Interviewer: The target is an ArnR1-like winged helix-turn-helix domain-containing protein.

Target sequence: MSSSRRKPSEIVLEILDCIVDKGEATRWDLTKILGTTWQFHHWIEDFLLKERFITERKEKNHYFYSITDLGVQFYELLKNGKLLKAFIKISGKRLRR

Starting nanobody, numbered sequentially along the chain: EVQLVESGGGLVQPGGSLTLSCAASGSIRYFDLMAWYRQAPGKKRELVAGIRLSGRTEYMDSVKGRFTISRDNAKNSVYLQMNSLRAEDTAVYYCTAKKYSPGSGRRSDYWGQGTLVTVSS

The predicted pose of the binder on its target:
Amino acid sequence: MSSSRRKPSEIVLEILDCIVDKGEATRWDLTKILGTTWQFHHWIEDFLLKERFITERKEKNHYFYSITDLGVQFYELLKNGKLLKAFIKISGKRLRR
Amino acid sequence: EVQLVESGGGLVQPGGSLTLSCAASGSIRYFDLMAWYRQAPGKKRELVAGIRLSGRTEYMDSVKGRFTISRDNAKNSVYLQMNSLRAEDTAVYYCTAKKYSPGSGRRSDYWGQGTLVTVSS
Repeated sequence: MSSSRRKPSEIVLEILDCIVDKGEATRWDLTKILGTTWQFHHWIEDFLLKERFITERKEKNHYFYSITDLGVQFYELLKNGKLLKAFIKISGKRLRR
Repeated sequence: EVQLVESGGGLVQPGGSLTLSCAASGSIRYFDLMAWYRQAPGKKRELVAGIRLSGRTEYMDSVKGRFTISRDNAKNSVYLQMNSLRAEDTAVYYCTAKKYSPGSGRRSDYWGQGTLVTVSS
């Protein structure tokens, strides 16, 4: 099972690709990528939302996620591999902010 | 606010090629979708090609394999390479840019004034 682990950068890219390709992604769109409530909390709430790379809006009983301008800058750096070494180092240690 | 200006239209023979350019007055890097639409006289405006922030492209069926959209964020420009042109491609071509406002659910749509492409023998 060790070969099935996604790198943190791959997980975040998958989320951001989904959001930008749809303009706005639903909670279901992102849950499908992440699989568990823990993964959703970790990547969406505790990272992407907290860092203001994405934003959340609620309409009735549905949640929608869109990328911010800061998020686009981050996304471009991540796609170019410029953040890869930093992601590898951080993913080896879980640090609270 | 961004202004979009198309260029590169003109008269071309069937089988010929043209490159359309769309210059933006400001940064296009934050737009979710950059696209080309066209409208022929008496017809509804139709999506020709689009390119997303991710680089994902889409094309109407009749132009696949003949047209290529590309995006250069550093030059704030979008291009449409049109090859193997046909009479049915005659239209005014419009550059568009679309962005969802983060957190609002609203989409801003920007349009150029259009450039005429005429394919005639």

Designer: All structures and changes in binding here are computational predictions, and none is confirmed by measurement.

Interviewer: What happens when the nanobody takes R52K, K98E, S104G and S108T?

Designer: Predicted binding is greatly reduced, and the variant has no reliable placement on the target. Of these binder residues, only Arg52 starts with a firm contact, including a hydrogen bond to the backbone of target Asp21. K98E adds negative charge to a binder facing an acidic site, which may hurt, but no mutation is isolated.

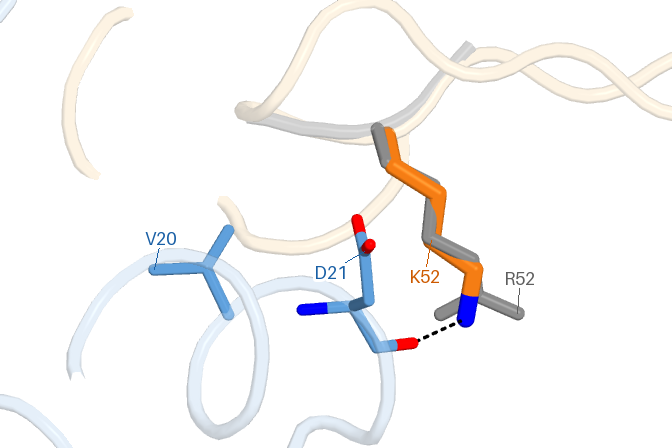
R52K is shown near target Val20 and Asp21, with the old side chain gray, the new one orange and target residues blue. In every panel, a dashed line is a polar contact in that particular model; the text counts only contacts that most of the models share.

Interviewer: From the start again, what about Y30K, R52N, R56V and Y100S?

Designer: They sharply reduce predicted binding, leaving the complex uncertain. Binder Tyr30 originally lies against target Asp69 and Val72, both arginines engage target Asp21, and binder Tyr100 covers target Gly23 and Glu24. Replacing all four probably removes too much support at once.

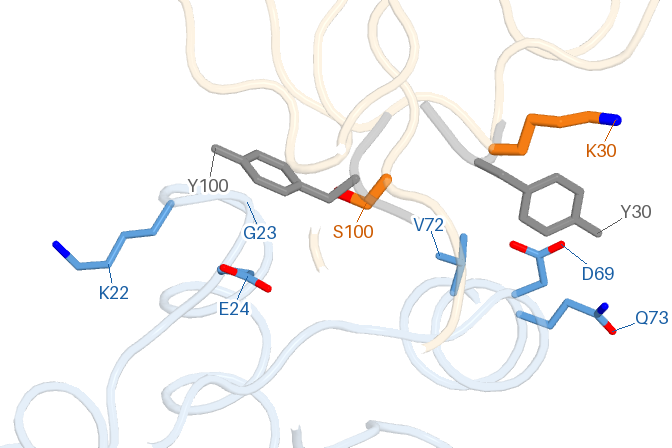
Y100S and Y30K are laid onto the earlier pose beside target Gly23, Glu24, Asp69, Val72 and Gln73.

Interviewer: And Y30F, K98R and P102G?

Designer: Predicted binding is reduced, so the start stays. Binder Phe30 keeps the ring contacts but lacks the hydroxyl for bonding to target Gln73. Binder Pro102 rests against target Ile67 and Thr68, whereas glycine only grazes target Thr55 and Ser66. The backbone hydrogen bond from binder Gly103 to target Ser66 also goes, perhaps because the loop loosens.

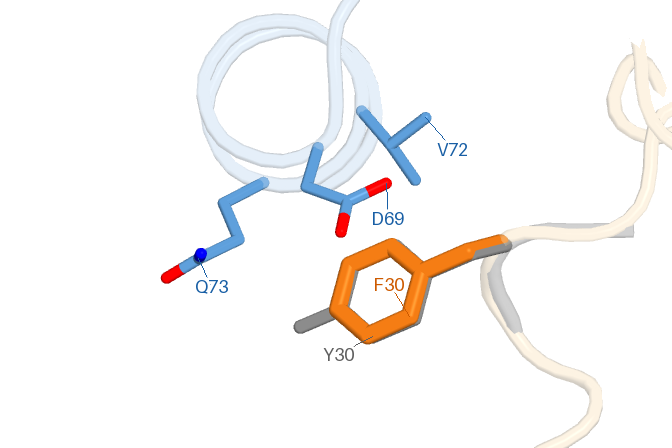
Y30F is shown with target Asp69, Val72 and Gln73.

Interviewer: How do D32N, L53I and Y100N fare?

Designer: Predicted binding is improved, making this the best design so far. Binder Ile53 keeps leucine's contacts with target Val20 and Val72 and adds Tyr75, so its branching may suit this hydrophobic patch. Binder Asn100 gives up target Glu24 but hydrogen-bonds to the Gly23 backbone, while binder Gly103 switches its bond from target Ser66 to Thr55. D32N removes a negative charge and keeps the same faint contacts. Any of the three could contribute.

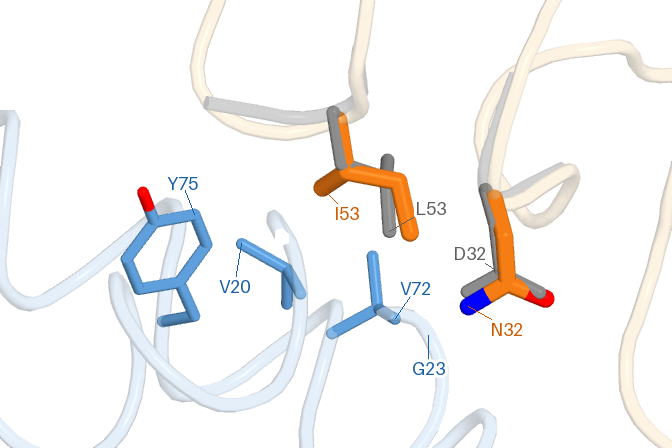
L53I and D32N are shown with target Val20, Gly23, Val72 and Tyr75.

Interviewer: On that design, what do S54R and K99R do?

Designer: They greatly reduce predicted binding, and no dependable complex emerges. Binder Ser54 hydrogen-bonds to target Asp21 and, through its backbone, to Lys79, in a spot where arginine may be too large. Binder Lys99 forms a salt bridge with target Asp69, and arginine retains the charge but alters its shape and reach.

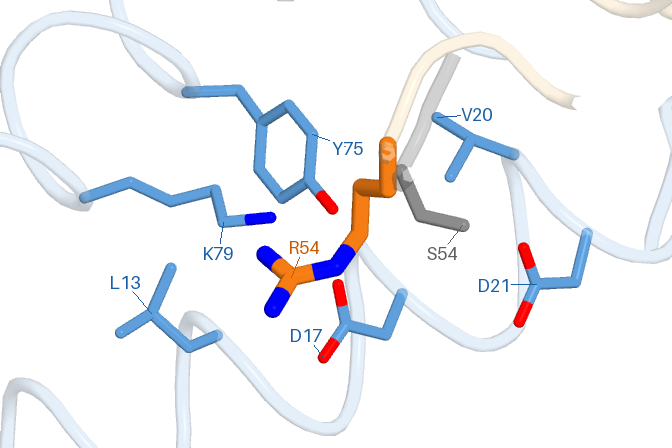
S54R is laid onto the earlier pose among target Asp17, Asp21, Tyr75 and Lys79.

Interviewer: What about Y30F, R52K, I53L and N100L?

Designer: Predicted binding is much reduced. Binder positions 30, 52 and 100 lose their hydrogen bonds to target Gln73, Asp21 and Gly23, respectively, and binder Leu53 loses target Val72. Elsewhere, the salt bridge to target Asp69 and the bond to Thr55 disappear, although binder Arg29 gains contact with target Glu76. Modest substitutions seem to add up to a broad loss of polar contacts.

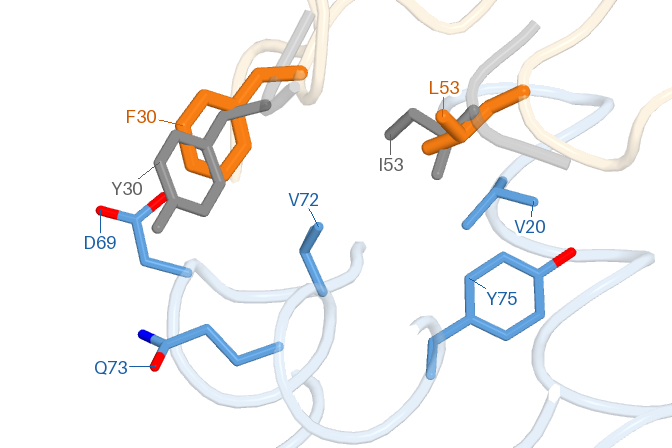
I53L and Y30F are shown with target Val20, Val72, Gln73 and Tyr75.

Interviewer: And R52K paired with S104T?

Designer: This pair improves predicted binding and is carried forward. Binder Lys52 holds target Asp21 as arginine does, and binder Thr104, like serine, only brushes target Arg57. The gains lie in the binder's CDR3 loop, where Pro102 meets target Ile67 and Gly103 now bonds to target Ser66 as well as Thr55. The loop may be better seated, and Lys52 is evidently tolerated in this company.

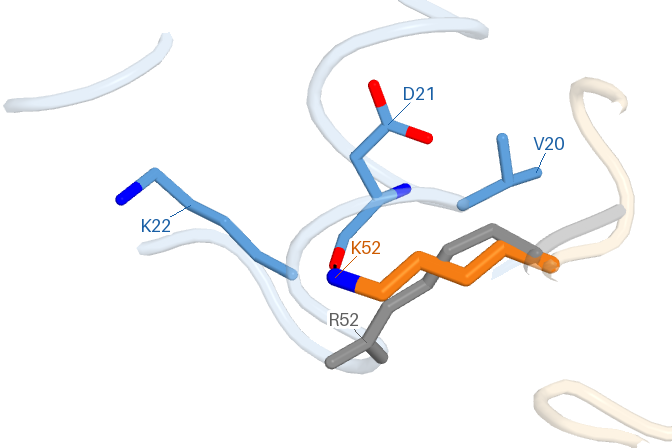
R52K is shown beside target Val20, Asp21 and Lys22.

Interviewer: What comes of R29S, S54R, G103P and G105D?

Designer: Predicted binding is strongly reduced, with no trustworthy arrangement of the partners. Serine cannot reproduce the salt bridge from binder Arg29 to target Glu76, and the binder's small Ser54 again becomes bulky. Proline also restricts the backbone and removes its amide hydrogen, which could disrupt the bonds made by binder Gly103.

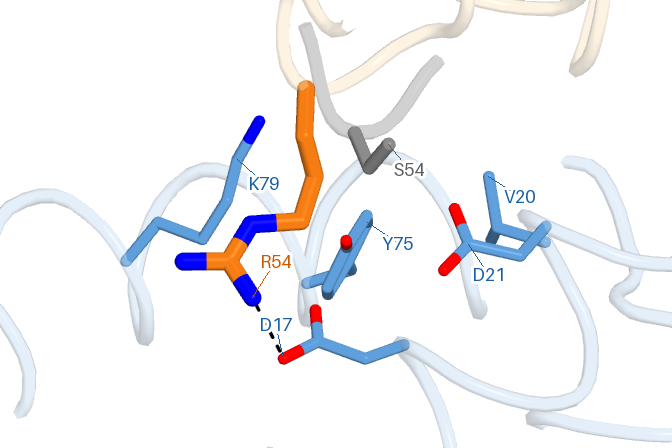
S54R is shown with target Asp17, Asp21, Tyr75 and Lys79.

Interviewer: How about I28V, M34L, K98R and R107I?

Designer: Predicted binding is improved, and this becomes the best design so far. None of these binder positions touches the target consistently, before or after. Binder Asn100 even loses its hydrogen bond to target Gly23, as does binder Gly103 to target Thr55. The contacts do not explain the gain.

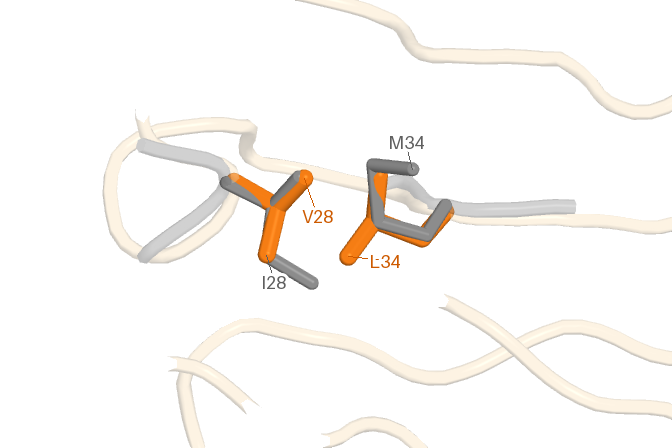
I28V and M34L are shown, with no target residue close enough to draw.

Interviewer: From there, what do R29Y, P102Y and T104Y give?

Designer: A large reduction in predicted binding, and an unresolved binding position. R29Y removes the charge that pairs with target Glu76. The other tyrosines put large rings where binder Pro102 fits against target Ile67 and Thr68 and binder Thr104 skims target Arg57, so crowding is plausible.

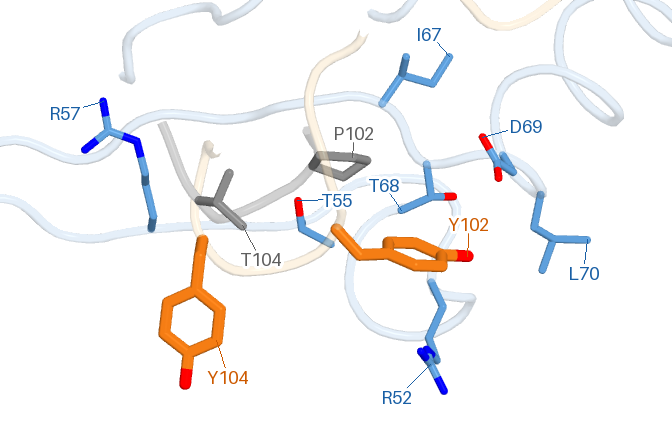
P102Y and T104Y are shown near target Thr55, Arg57, Ile67 and Thr68.

Interviewer: And Y30F, I53L and I107Y?

Designer: Here predicted binding is reduced. Binder Phe30 still touches target Gln73 but loses the hydrogen bond, binder Leu53 loses target Tyr75, and binder Asn100 leaves target Gly23. Binder position 107 stays without a lasting contact. Every variant with Y30F loses that same bond, which suggests the hydroxyl matters, though the mutation never appears alone.

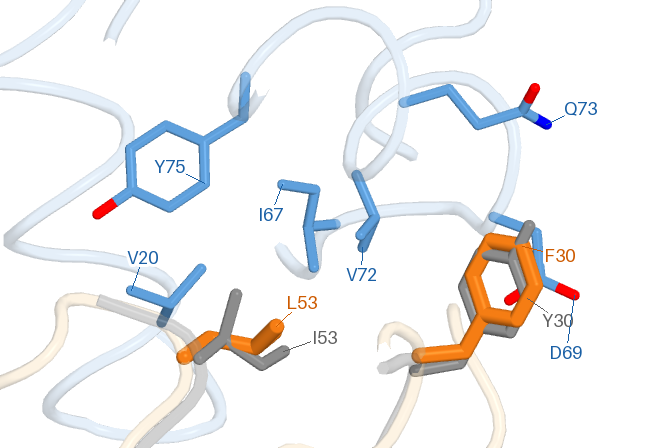
I53L and Y30F are shown with target Val20, Asp69, Val72, Gln73 and Tyr75.

Interviewer: What is the effect of K52H, K99R and G105E?

Designer: They reduce predicted binding severely, and the new contacts cannot be assigned. Histidine is shorter than binder Lys52 and mostly neutral, so it may serve target Asp21 poorly. K99R again alters the partner of target Asp69. Binder Gly105 lies at the edge of target Glu24 and Arg57, where glutamate could crowd the loop or be repelled by Glu24.

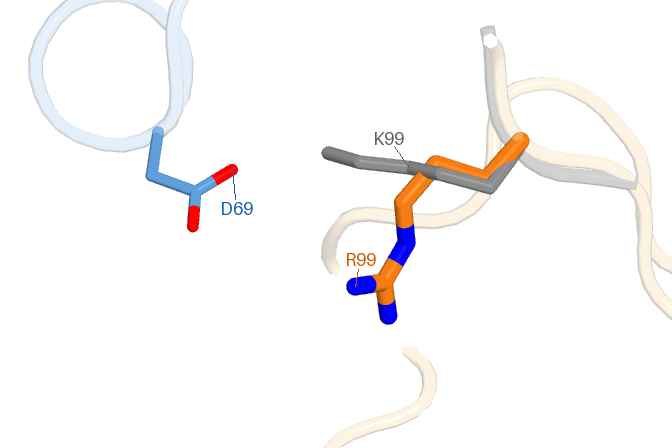
K99R is laid onto the earlier pose next to target Asp69.

Interviewer: What about N32D, K52R and T104S?

Designer: Predicted binding is greatly reduced, without a credible docked structure. Beforehand, binder Lys52 bonds to target Asp21, while binder Asn32 and Thr104 make only glancing contacts. All three mutations restore residues that the starting complex accommodates, so the contacts hardly explain so large a drop. Their effect probably depends on the surrounding sequence.

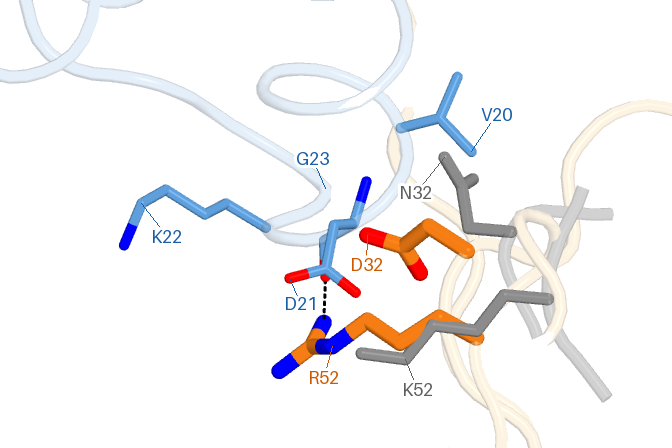
K52R and N32D are shown with target Val20, Asp21, Lys22 and Gly23.

Interviewer: How does the variant with Y30K, I53K and S54L do?

Designer: Its predicted binding is far reduced, and its orientation is uncertain. Lysines replace binder Tyr30 and Ile53, which both cover target Val72, and burying charge there is likely to be costly. Leucine also lacks the hydroxyl that binder Ser54 offers target Asp21.

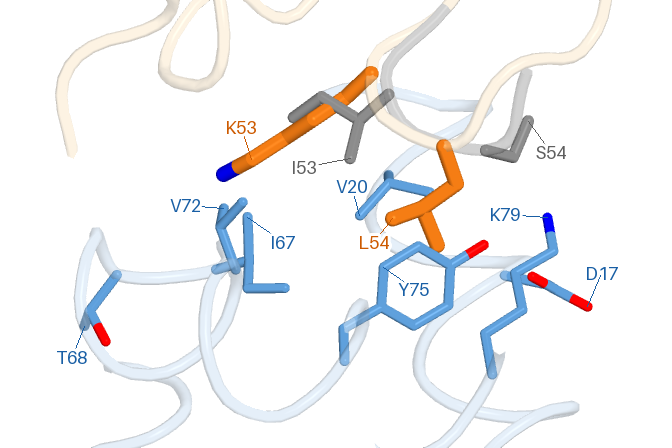
S54L and I53K are laid onto the earlier pose near target Val20, Val72, Tyr75 and Lys79.

Interviewer: And S54D with S101K?

Designer: Predicted binding is heavily reduced, with no settled complex. Aspartate at binder position 54 would put negative charge beside target Asp21 and Asp17, plausibly turning a hydrogen bond into repulsion. Binder Ser101 has no stable target contact, but lysine there could still disturb the loop.

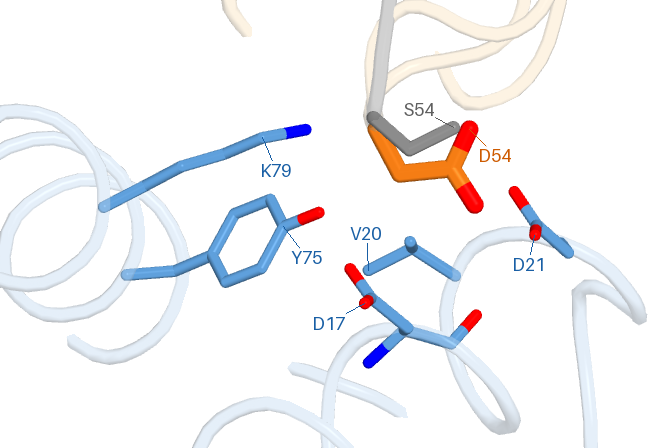
S54D is laid onto the earlier pose near target Asp17, Asp21 and Lys79.

Interviewer: What do I53W and G103E do?

Designer: They greatly reduce predicted binding, and the binder cannot be placed reliably. Tryptophan is hydrophobic but may be too big for the patch that binder Ile53 occupies. Replacing binder Gly103 with glutamate may hinder the close backbone approach to target Ser66.

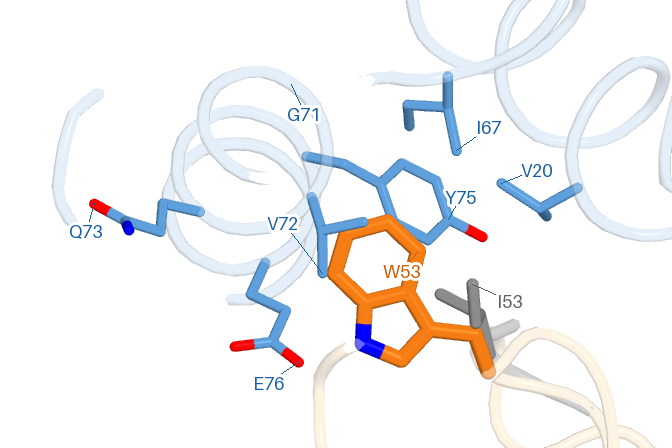
I53W is laid onto the earlier pose among target Val20, Ile67, Val72 and Tyr75.

Interviewer: Which design is best overall?

Designer: The one that accumulates D32N, L53I and Y100N, then R52K and S104T, then I28V, M34L, K98R and R107I. Its predicted binding is greatly improved over the start, although confidence in its modelled interface is moderate.

Its sequence is: EVQLVESGGGLVQPGGSLTLSCAASGSVRYFNLLAWYRQAPGKKRELVAGIKISGRTEYMDSVKGRFTISRDNAKNSVYLQMNSLRAEDTAVYYCTARKNSPGTGRISDYWGQGTLVTVSS

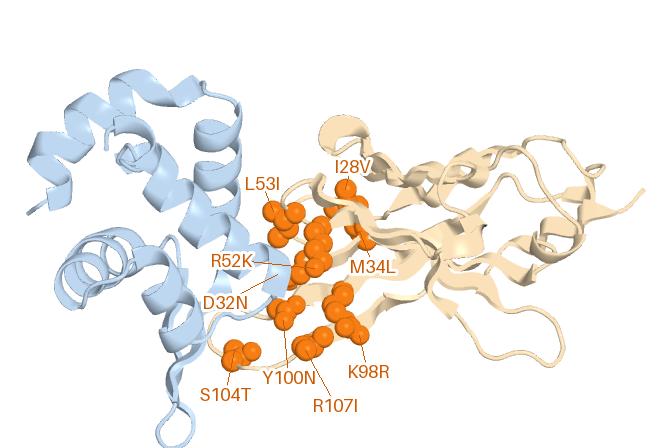
The whole final complex is shown with the target pale blue, the binder pale orange and side chains that differ from the start as orange spheres.

Interviewer: What does this target want from a binder?

Designer: The predictions favor a compact hydrophobic contact surrounded by partners for acidic residues. Binder Ile53 covers target Val20, Val72 and Tyr75, while binder Tyr30 supplies a ring against target Asp69 and Val72 and a hydroxyl for Gln73. Around them, the binder's positive Arg29 and Lys99 pair with target Glu76 and Asp69. Its Lys52 and small, polar Ser54 hydrogen-bond to target Asp21, with the serine backbone also reaching target Lys79.

In CDR3, they favor binder Asn100 against target Gly23, binder Pro102 against target Ile67 and Thr68, and a glycine at 103 whose backbone bonds to target Ser66. They disfavor bulk or charge at binder position 54, lysine or tryptophan at 53, loss of the tyrosine at 30, and replacement of the binder's Arg29, Lys99, Pro102 or Gly103. Because every variant combines mutations, each of these preferences is an inference.